# Mutating an antibody Fv against a FeoA-like domain

The target was the ferrous iron transporter FeoA-like domain-containing protein from Pleurocapsales: MLVQTNIKELSMGSVATVVGFDKVYGGYIGKLLAKGLTPGTTFTVLNLTLPGSEIAIMLPEKIVKLSKPEVDALCIEEIKEEEV

The starting binder was an antibody Fv: VH: DVQLQESGPSLVKPSQTLSLTCSVTGDSIINSMWSWIRKFPGNRLEYMGYVFDERIIFYNPSLKSRISITRDTSKNQYYLDLNSVTTEDTATYYCANIFKGYWGQGTLVTVSA VL: DIVLTQSPATLSVTPGNSVSLSCRASQSVLKYLHWYQQKSHESPRLLIKYADTLVSGIPSRFSGSGSGTDFTLSINSVETEDFGMYFCQQLLYLPFTFGGGTKLEIK

In silico complex, binder last:
């Protein structure tokens, strides 16, 4: 189920999977790949309110900061909790 | 090679603030996640929170109003402050980097009148 | 919070036999699960990271498996130094919760 396509619509602690990239921001795809954000990668949102509209996320082995254009280039699918 | 060492008082009275220091040697605390974890009598572990930098911090909601985690990069140390303690806060406190698998030796803090 | 349920609470084994320890999550944590050993008066020791990856320096008799909600730590041919507590921890959803532990003891 596609819930959201933009990290900024998530909340702190949300978990999502990279599903692809927006070619409008094609110049930032290489940066995202170098940071480990490949399709199928799972990440957790750590901070949505950094200065300059940066976002901090957690990958399996590292924490990365994403700039606003990197965020805009990233297509994601949220993994929702289904039970209480 | 990399060592984490907790330091601070072993006895704290109820309603006081528990303050601990984690000294890290062999690695820089910059650009990594540094956690506090405690183990209660009876072997229950609780993740208390982390600091990455001054803006990327997490506190377990069960402790949010009482907990503060800070760091001093010039000393390569990070800190736990837990306010308004009760006897239920008696535990062994660990500093840790859970992604790299580094743990301190732990320090027992007893909260007793 | 994600609840991790470890079973059994206590496992008695004769050295040389093999055992399996279970960790079940209240919802999927994918493969974001670590296994620790903790002996008396020691800090936790990371054995297995991300469900199935053996940490450098840990004996090969330890292995991990599973994904989603069901995880297993296996110890082939238990040695006397293996007795102690074993904990699982999930690292996907904050707070990064721990299981209640399994005590491995000599039979």
């Amino acid at each position: 189920m596609l819930v959201q396509t933009n990290i900024k619509e998530l909340s702190m602690g949300s978990v999502a999977t990279v599903v692809g990239f927006d070619k409008v921001y094609g110049g930032y795809i290489g940066k995202l790949l170098a940071k480990g954000l490949t399709p199928g990668t799972t990440f957790t949102v750590l901070n949505l309110t950094l200065p300059g509209s940066e976002i901090a996320i957690m990958l399996p082995e590292k924490i990365v900061k994403l700039s606003k254009p990197e965020v805009d280039a990233l297509c994601i699918e949220e993994i929702k909790e289904e039970e209480v | 090679d990399v060592q984490l060492q907790e330091s601070g008082p072993s006895l704290v009275k109820p309603s006081q603030t528990l303050s601990l220091t984690c000294s890290v040697t062999g690695d820089s605390i910059i650009n990594s996640m540094w956690s506090w974890i405690r183990k209660f009598p009876g072997n229950r572990l609780e993740y208390m929170g982390y600091v990455f930098d001054e803006r990327i911090i997490f506190y377990n909601p069960s402790l949010k109003s009482r907990i503060s985690i800070t760091r001093d990069t010039s000393k390569n140390q990070y800190y736990l402050d837990l306010n308004s303690v009760t006897t239920e806060d008696t535990a062994t406190y660990y500093c840790a980097n859970i992604f790299k698998g580094y743990w301190g030796q732990g320090t027992l803090v007893t909260v007793s009148a | 919070d994600i609840v991790l349920t470890q079973s059994p609470a206590t496992l008695s084994v004769t050295p040389g036999n093999s055992v399996s320890l279970s960790c079940r999550a209240s919802q999927s944590v994918l493969k974001y699960l670590h296994w620790y050993q903790q002996k008396s008066h020691e800090s936790p020791r990371l054995l297995i990271k991300y469900a199935d990856t053996l940490v450098s320096g840990i004996p090969s008799r330890f292995s991990g498996s599973g994904s989603g909600t069901d995880f297993t730590l296996s110890i082939n041919s238990v040695e006397t130094e293996d007795f102690g507590m074993y904990f699982c921890q999930q690292l996907l959803y904050l707070p990064f919760t721990f299981g209640g532990g399994t005590k491995l003891e000599i039979k």

Binder residues carry the prefix HC (heavy chain) or LC (light chain), and each chain is numbered sequentially.

The site was a largely hydrophobic stretch of strands and loops. The heavy chain covered target L46, L50, A56 and I63, with a salt bridge from HC D53 to target K65. The light chain lay over target V15, T42, T44 and P60, and both chains met at target M58. All structures here were computed, and the outcomes are predictions from those models rather than measurements.

## Trial 1: HC F52W/LC F96W

HC F52W/LC F96W was strongly disfavored by the calculation. HC F52 had rested on target I63 and LC F96 on target M58, but the mutant could not be placed reliably. One or both indoles may have crowded the center of the interface.

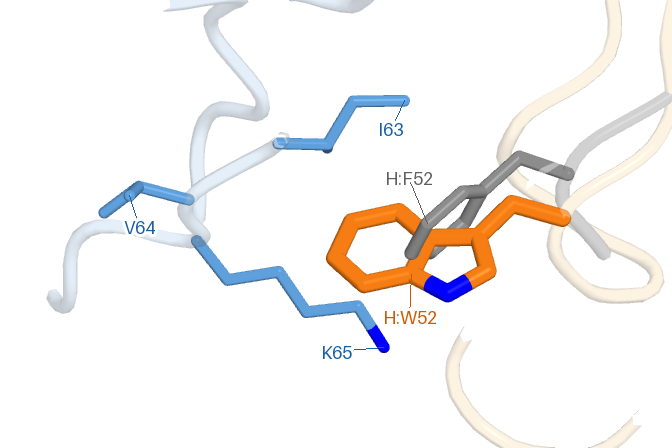
HC F52W beside target I63, V64 and K65, with the old side chain gray, the new one orange and target residues blue. The close-ups each come from a single predicted structure, whose polar contacts are dashed; only those that persist from model to model count as bonds in the text.

## Trial 2: HC I57W/LC Q27Y

With HC I57W/LC Q27Y, the Fv was expected to be a much weaker binder than the start. HC I57 had no stable target contact, while LC Q27 had hydrogen-bonded to target E81. Disturbing that bond or adding bulk could have mattered, but the new complex was too uncertain to tell.

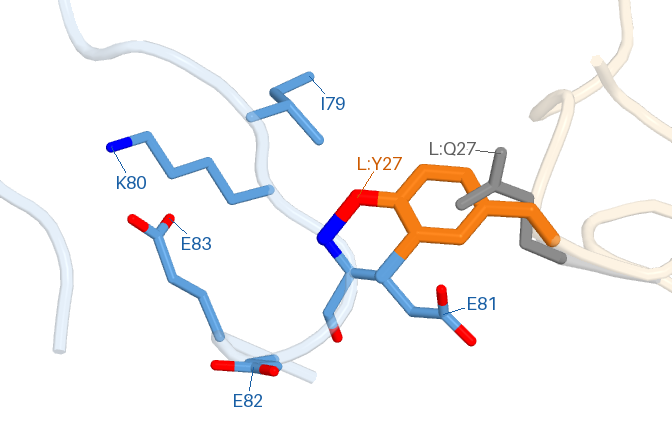
LC Q27Y near target I79, K80 and E81.

## Trial 3: LC L91W/L92F

LC L91W/L92F was predicted to be highly deleterious, leaving the start as the current lead. LC L91 had only grazed target M58, whereas LC L92 lay against target V15 and made a backbone hydrogen bond to target T44. No convincing binding mode emerged, perhaps because CDR-L3 could not accommodate both rings together.

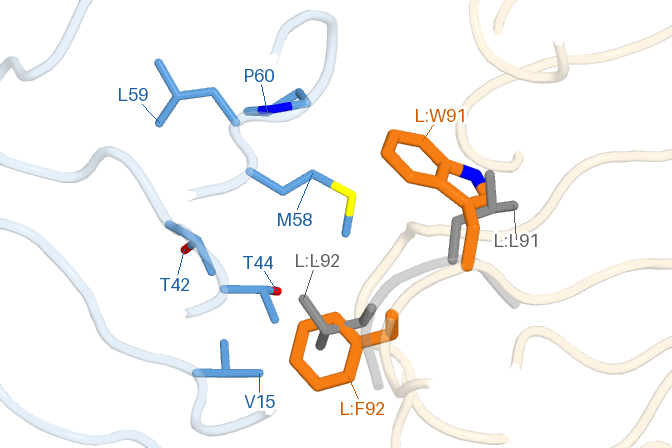
LC L91W/L92F with target V15, T44, M58 and P60.

## Trial 4: HC I56V/LC F96L

The calculation favored HC I56V/LC F96L, which became the current lead. Though one carbon shorter, HC V56 kept the isoleucine's contacts with target L46, L50 and A56. LC L96 gave up steady contact with target M58. Smaller side chains may have eased the fit, but neither mutation could be credited alone.

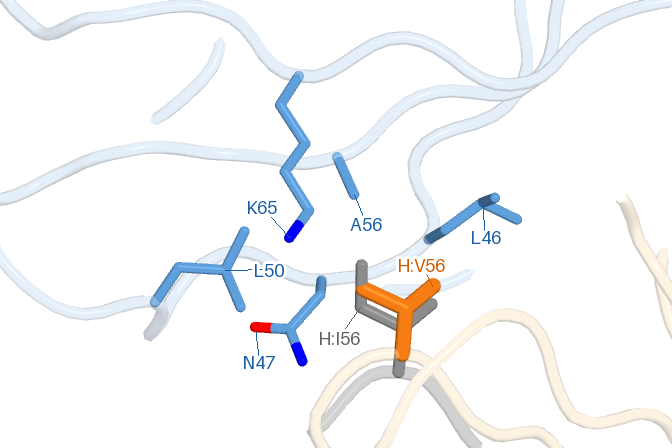
HC I56V among target L46, L50 and A56.

## Trial 5: HC V56T/LC L92K

Against the new lead, HC V56T/LC L92K was computed to be very unfavorable. HC V56 had faced target L46, L50 and A56, and LC L92 had covered target V15. The mutant gave no trustworthy structure, but a hydroxyl and a charge would plausibly be costly to bury against those nonpolar surfaces.

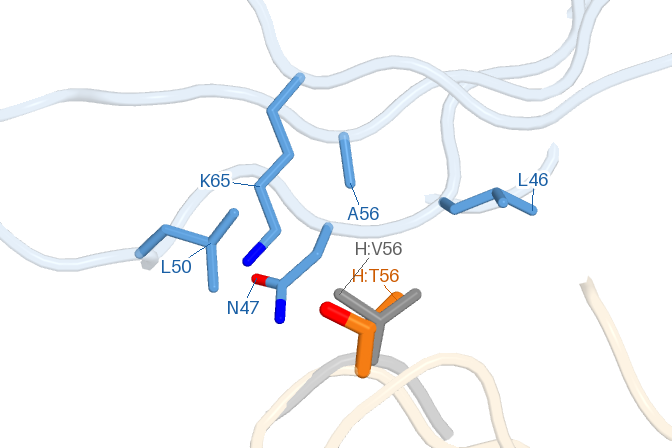
HC V56T with target L46, L50 and A56.

## Trial 6: HC R55K/LC L94W

HC R55K/LC L94W was expected to bind far more weakly than the current lead. HC R55 had lain along target L50 and P51, with a backbone hydrogen bond to target N47, while LC L94 had brushed target L46. The mutant's placement was unresolved, so lost arginine packing and tryptophan crowding both remained conjecture.

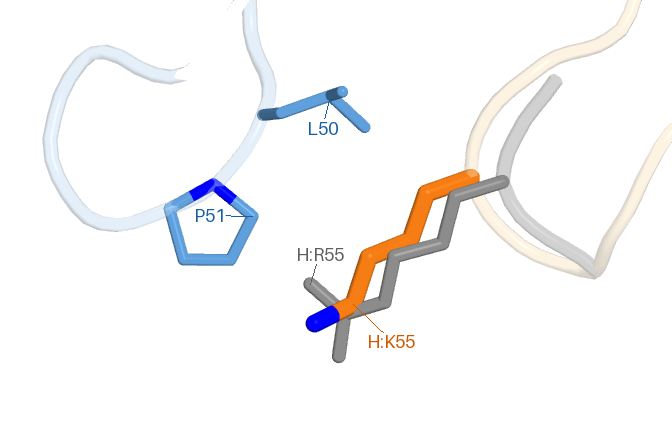
HC R55K beside target L50 and P51.

## Trial 7: LC L91F/Y93F

LC L91F/Y93F was predicted to be neutral and was not kept. LC F91 traded a marginal contact with target M58 for packing against target P60, and LC F93 retained target V15 while reaching target E81. HC F99 and LC Y32 also gained contacts, yet the busier interface brought no computed advantage.

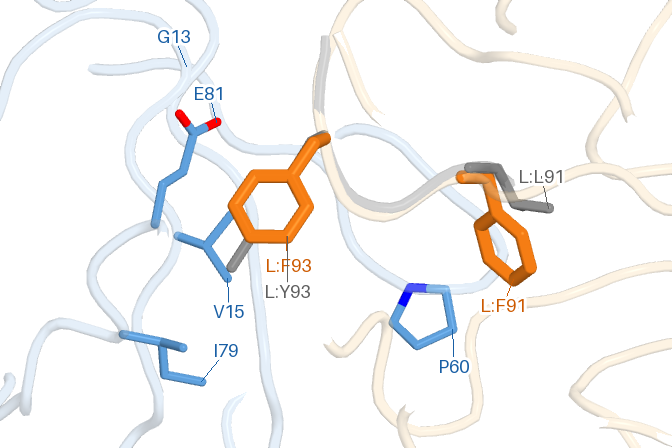
LC L91F/Y93F with target V15, P60 and E81.

## Trial 8: HC N31D/S32D

HC N31D/S32D was strongly favored by the calculation and joined the current lead. Neither position made steady contact with the target before or after. Elsewhere, HC F99 reached target I63, and LC Y32 gained a hydrogen bond to the backbone of target T42. The aspartates might have adjusted CDR-H1 or attracted target lysines from a distance, but direct contacts did not explain the gain.

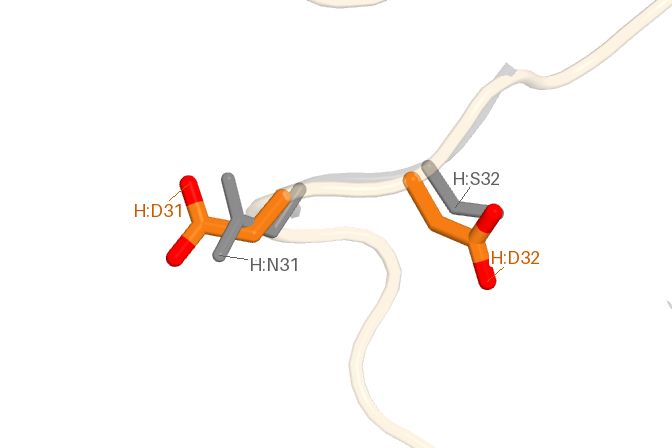
HC N31D/S32D, with no target residue close enough to draw.

## Trial 9: HC M33I/LC Y93S

The calculation heavily disfavored HC M33I/LC Y93S. HC I33 still met target I63, but LC S93 lost the tyrosine's contact with target V15. HC F99 also let go of target K62 and I63, and LC Y32 lost its hydrogen bond. Uncovering a hydrophobic residue and replacing flexible methionine with a branched side chain could each have contributed.

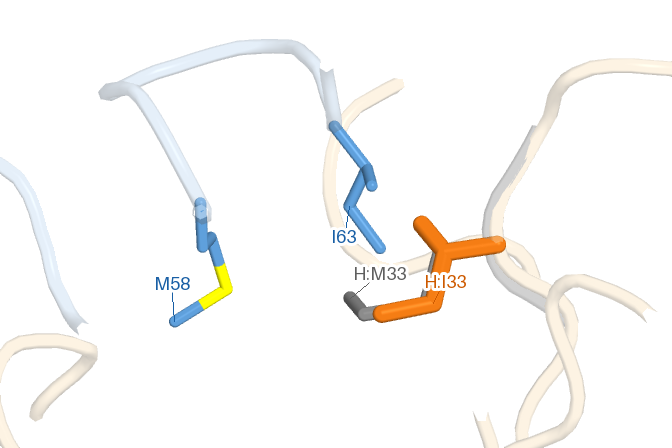
HC M33I beside target M58 and I63.

## Trial 10: HC Y50L/V56T

HC Y50L/V56T was computed to be unfavorable. HC Y50 had spanned target L46 and I63, and leucine held neither. HC T56 kept target L46 and reached target I63, but left target L50 and A56. New contacts from HC M33 apparently did not offset these losses and others at HC F99 and LC L30.

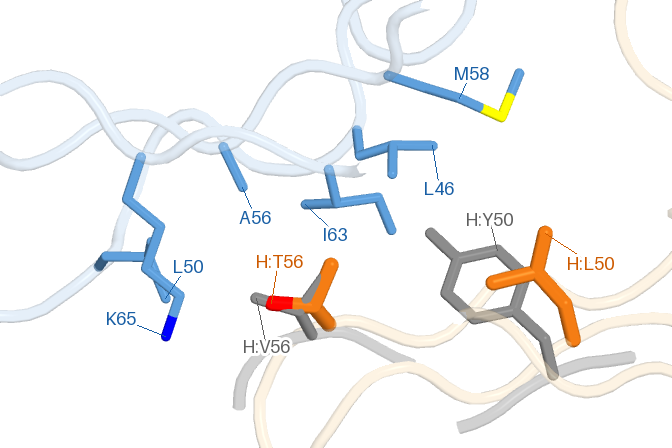
HC Y50L/V56T with target L46, L50, A56 and I63.

## Trial 11: LC L30M/Y50R

LC L30M/Y50R was expected to bind about as well as the current lead, which stayed unchanged. LC M30 covered target T42 as leucine had. LC R50 formed a salt bridge with target E61, replacing the tyrosine's hydrogen bond to that residue's backbone and its packing against target P60. This looked like an even exchange.

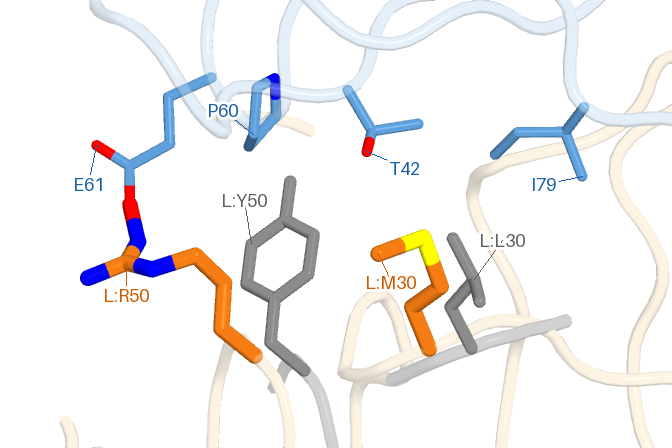
LC L30M/Y50R near target T42, P60 and E61.

## Trial 12: HC Y50L/LC L30I

HC Y50L/LC L30I was predicted to be deleterious. HC L50 again lost target L46 and I63, and LC I30 only skimmed target T42 and I79. As in trial 10, HC M33 gained contacts while HC F99 shed them. The repeated pattern suggested that HC Y50 helped organize this region, although its mutation was never tested alone.

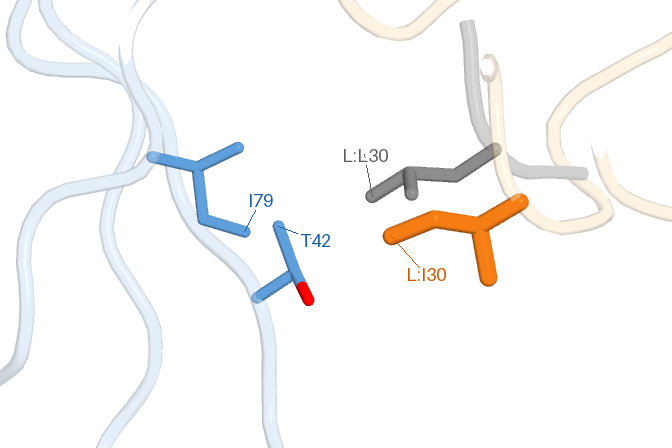
LC L30I beside target T42 and I79.

## Trial 13: LC Y32H/L91I

LC Y32H/L91I was computed to be favorable and was carried forward. LC H32 stayed against target T42 but lacked the tyrosine's hydrogen bond and its contact with target P60. LC I91, like leucine, scarcely reached target M58. HC F99 gained target P60, while LC Y50 lost target E61. The smaller ring may have let HC F99 settle onto the proline, though the contacts offered no clear explanation.

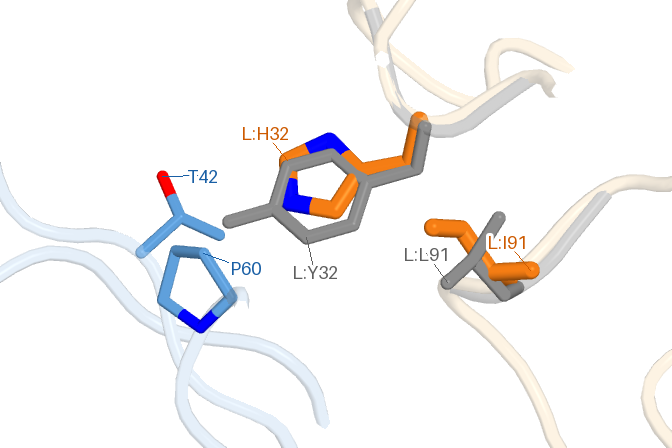
LC Y32H/L91I with target T42 and P60.

## Trial 14: HC F99H/LC L96F

HC F99H/LC L96F was expected to give a weaker binder. HC F99 had touched target M58 and P60 through I63, whereas histidine kept only target M58 and E61. The restored LC F96 packed against target M58 again. A smaller, more polar CDR-H3 ring probably covered this loop less well, and reversing part of trial 4 may also have hurt.

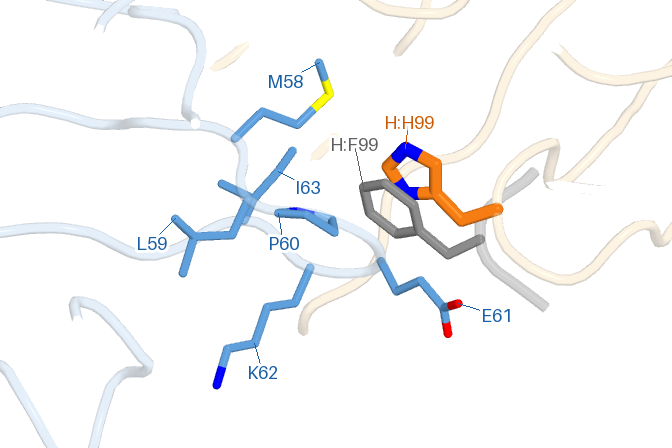
HC F99H against target M58 through I63.

## Trial 15: LC Y50E/L92W

The calculation disfavored LC Y50E/L92W. LC E50 lost the tyrosine's hydrogen bond to the backbone of target P60 and most of its packing there, and may have been repelled by target E61. LC W92 kept the leucine's contacts and added target T42 and F43, as well as I79. It may have displaced its neighbors, since LC L30 and LC H32 stopped packing against target T42, although the histidine gained a hydrogen bond to it.

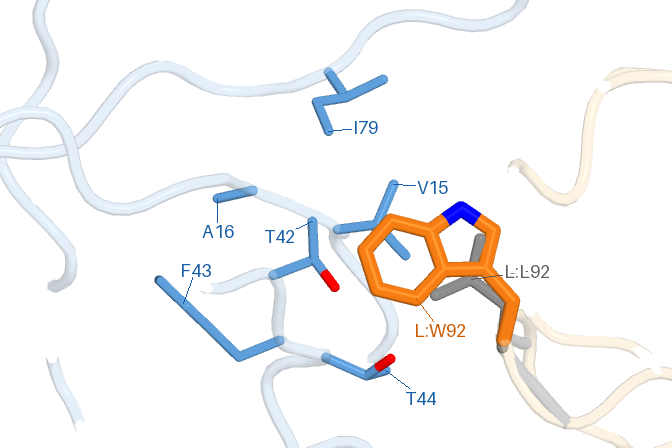
LC L92W among target V15, T42, F43, T44 and I79.

## The final design

The best design came from trial 13, carried HC N31D/S32D/I56V and LC Y32H/L91I/F96L, and was expected to be a much stronger binder than the start: VH: DVQLQESGPSLVKPSQTLSLTCSVTGDSIIDDMWSWIRKFPGNRLEYMGYVFDERVIFYNPSLKSRISITRDTSKNQYYLDLNSVTTEDTATYYCANIFKGYWGQGTLVTVSA VL: DIVLTQSPATLSVTPGNSVSLSCRASQSVLKHLHWYQQKSHESPRLLIKYADTLVSGIPSRFSGSGSGTDFTLSINSVETEDFGMYFCQQILYLPLTFGGGTKLEIK

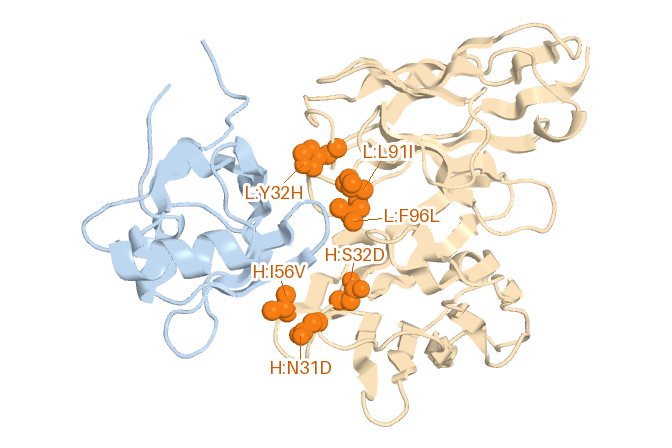
The final complex, with the target pale blue, the binder pale orange and the mutated side chains as orange spheres.

## What the target wants from a binder

The final interface was modeled confidently, and the predictions favored hydrophobic cover at its center: phenylalanine at HC 99 across target M58 and P60 through I63, with HC M33, Y50 and F52 gathered around target I63. A compact nonpolar residue at HC 56 suited target L46, L50 and A56. LC L92 and an aromatic ring at LC 93 covered target V15, LC L30 and H32 covered target T42, and LC Y50 met target P60, where an arginine variant fared about equally.

Polar contacts framed this core: salt bridges from HC D53 to target K65 and from framework LC K49 to target E61, and backbone hydrogen bonds linking HC R55 to target N47 and LC L92 to target T44. The aspartate pair at HC 31 and 32 gave the largest predicted gain without steady target contact.

Because mutations came in pairs, the lessons for single positions remained inferences. The predictions went against every variant that added a tryptophan, put a polar residue at HC 56, HC 99 or LC 92, or removed the ring at HC 50 or LC 93. They favored modestly sized side chains at LC 32, 91 and 96, and did not reward extra contacts for their own sake.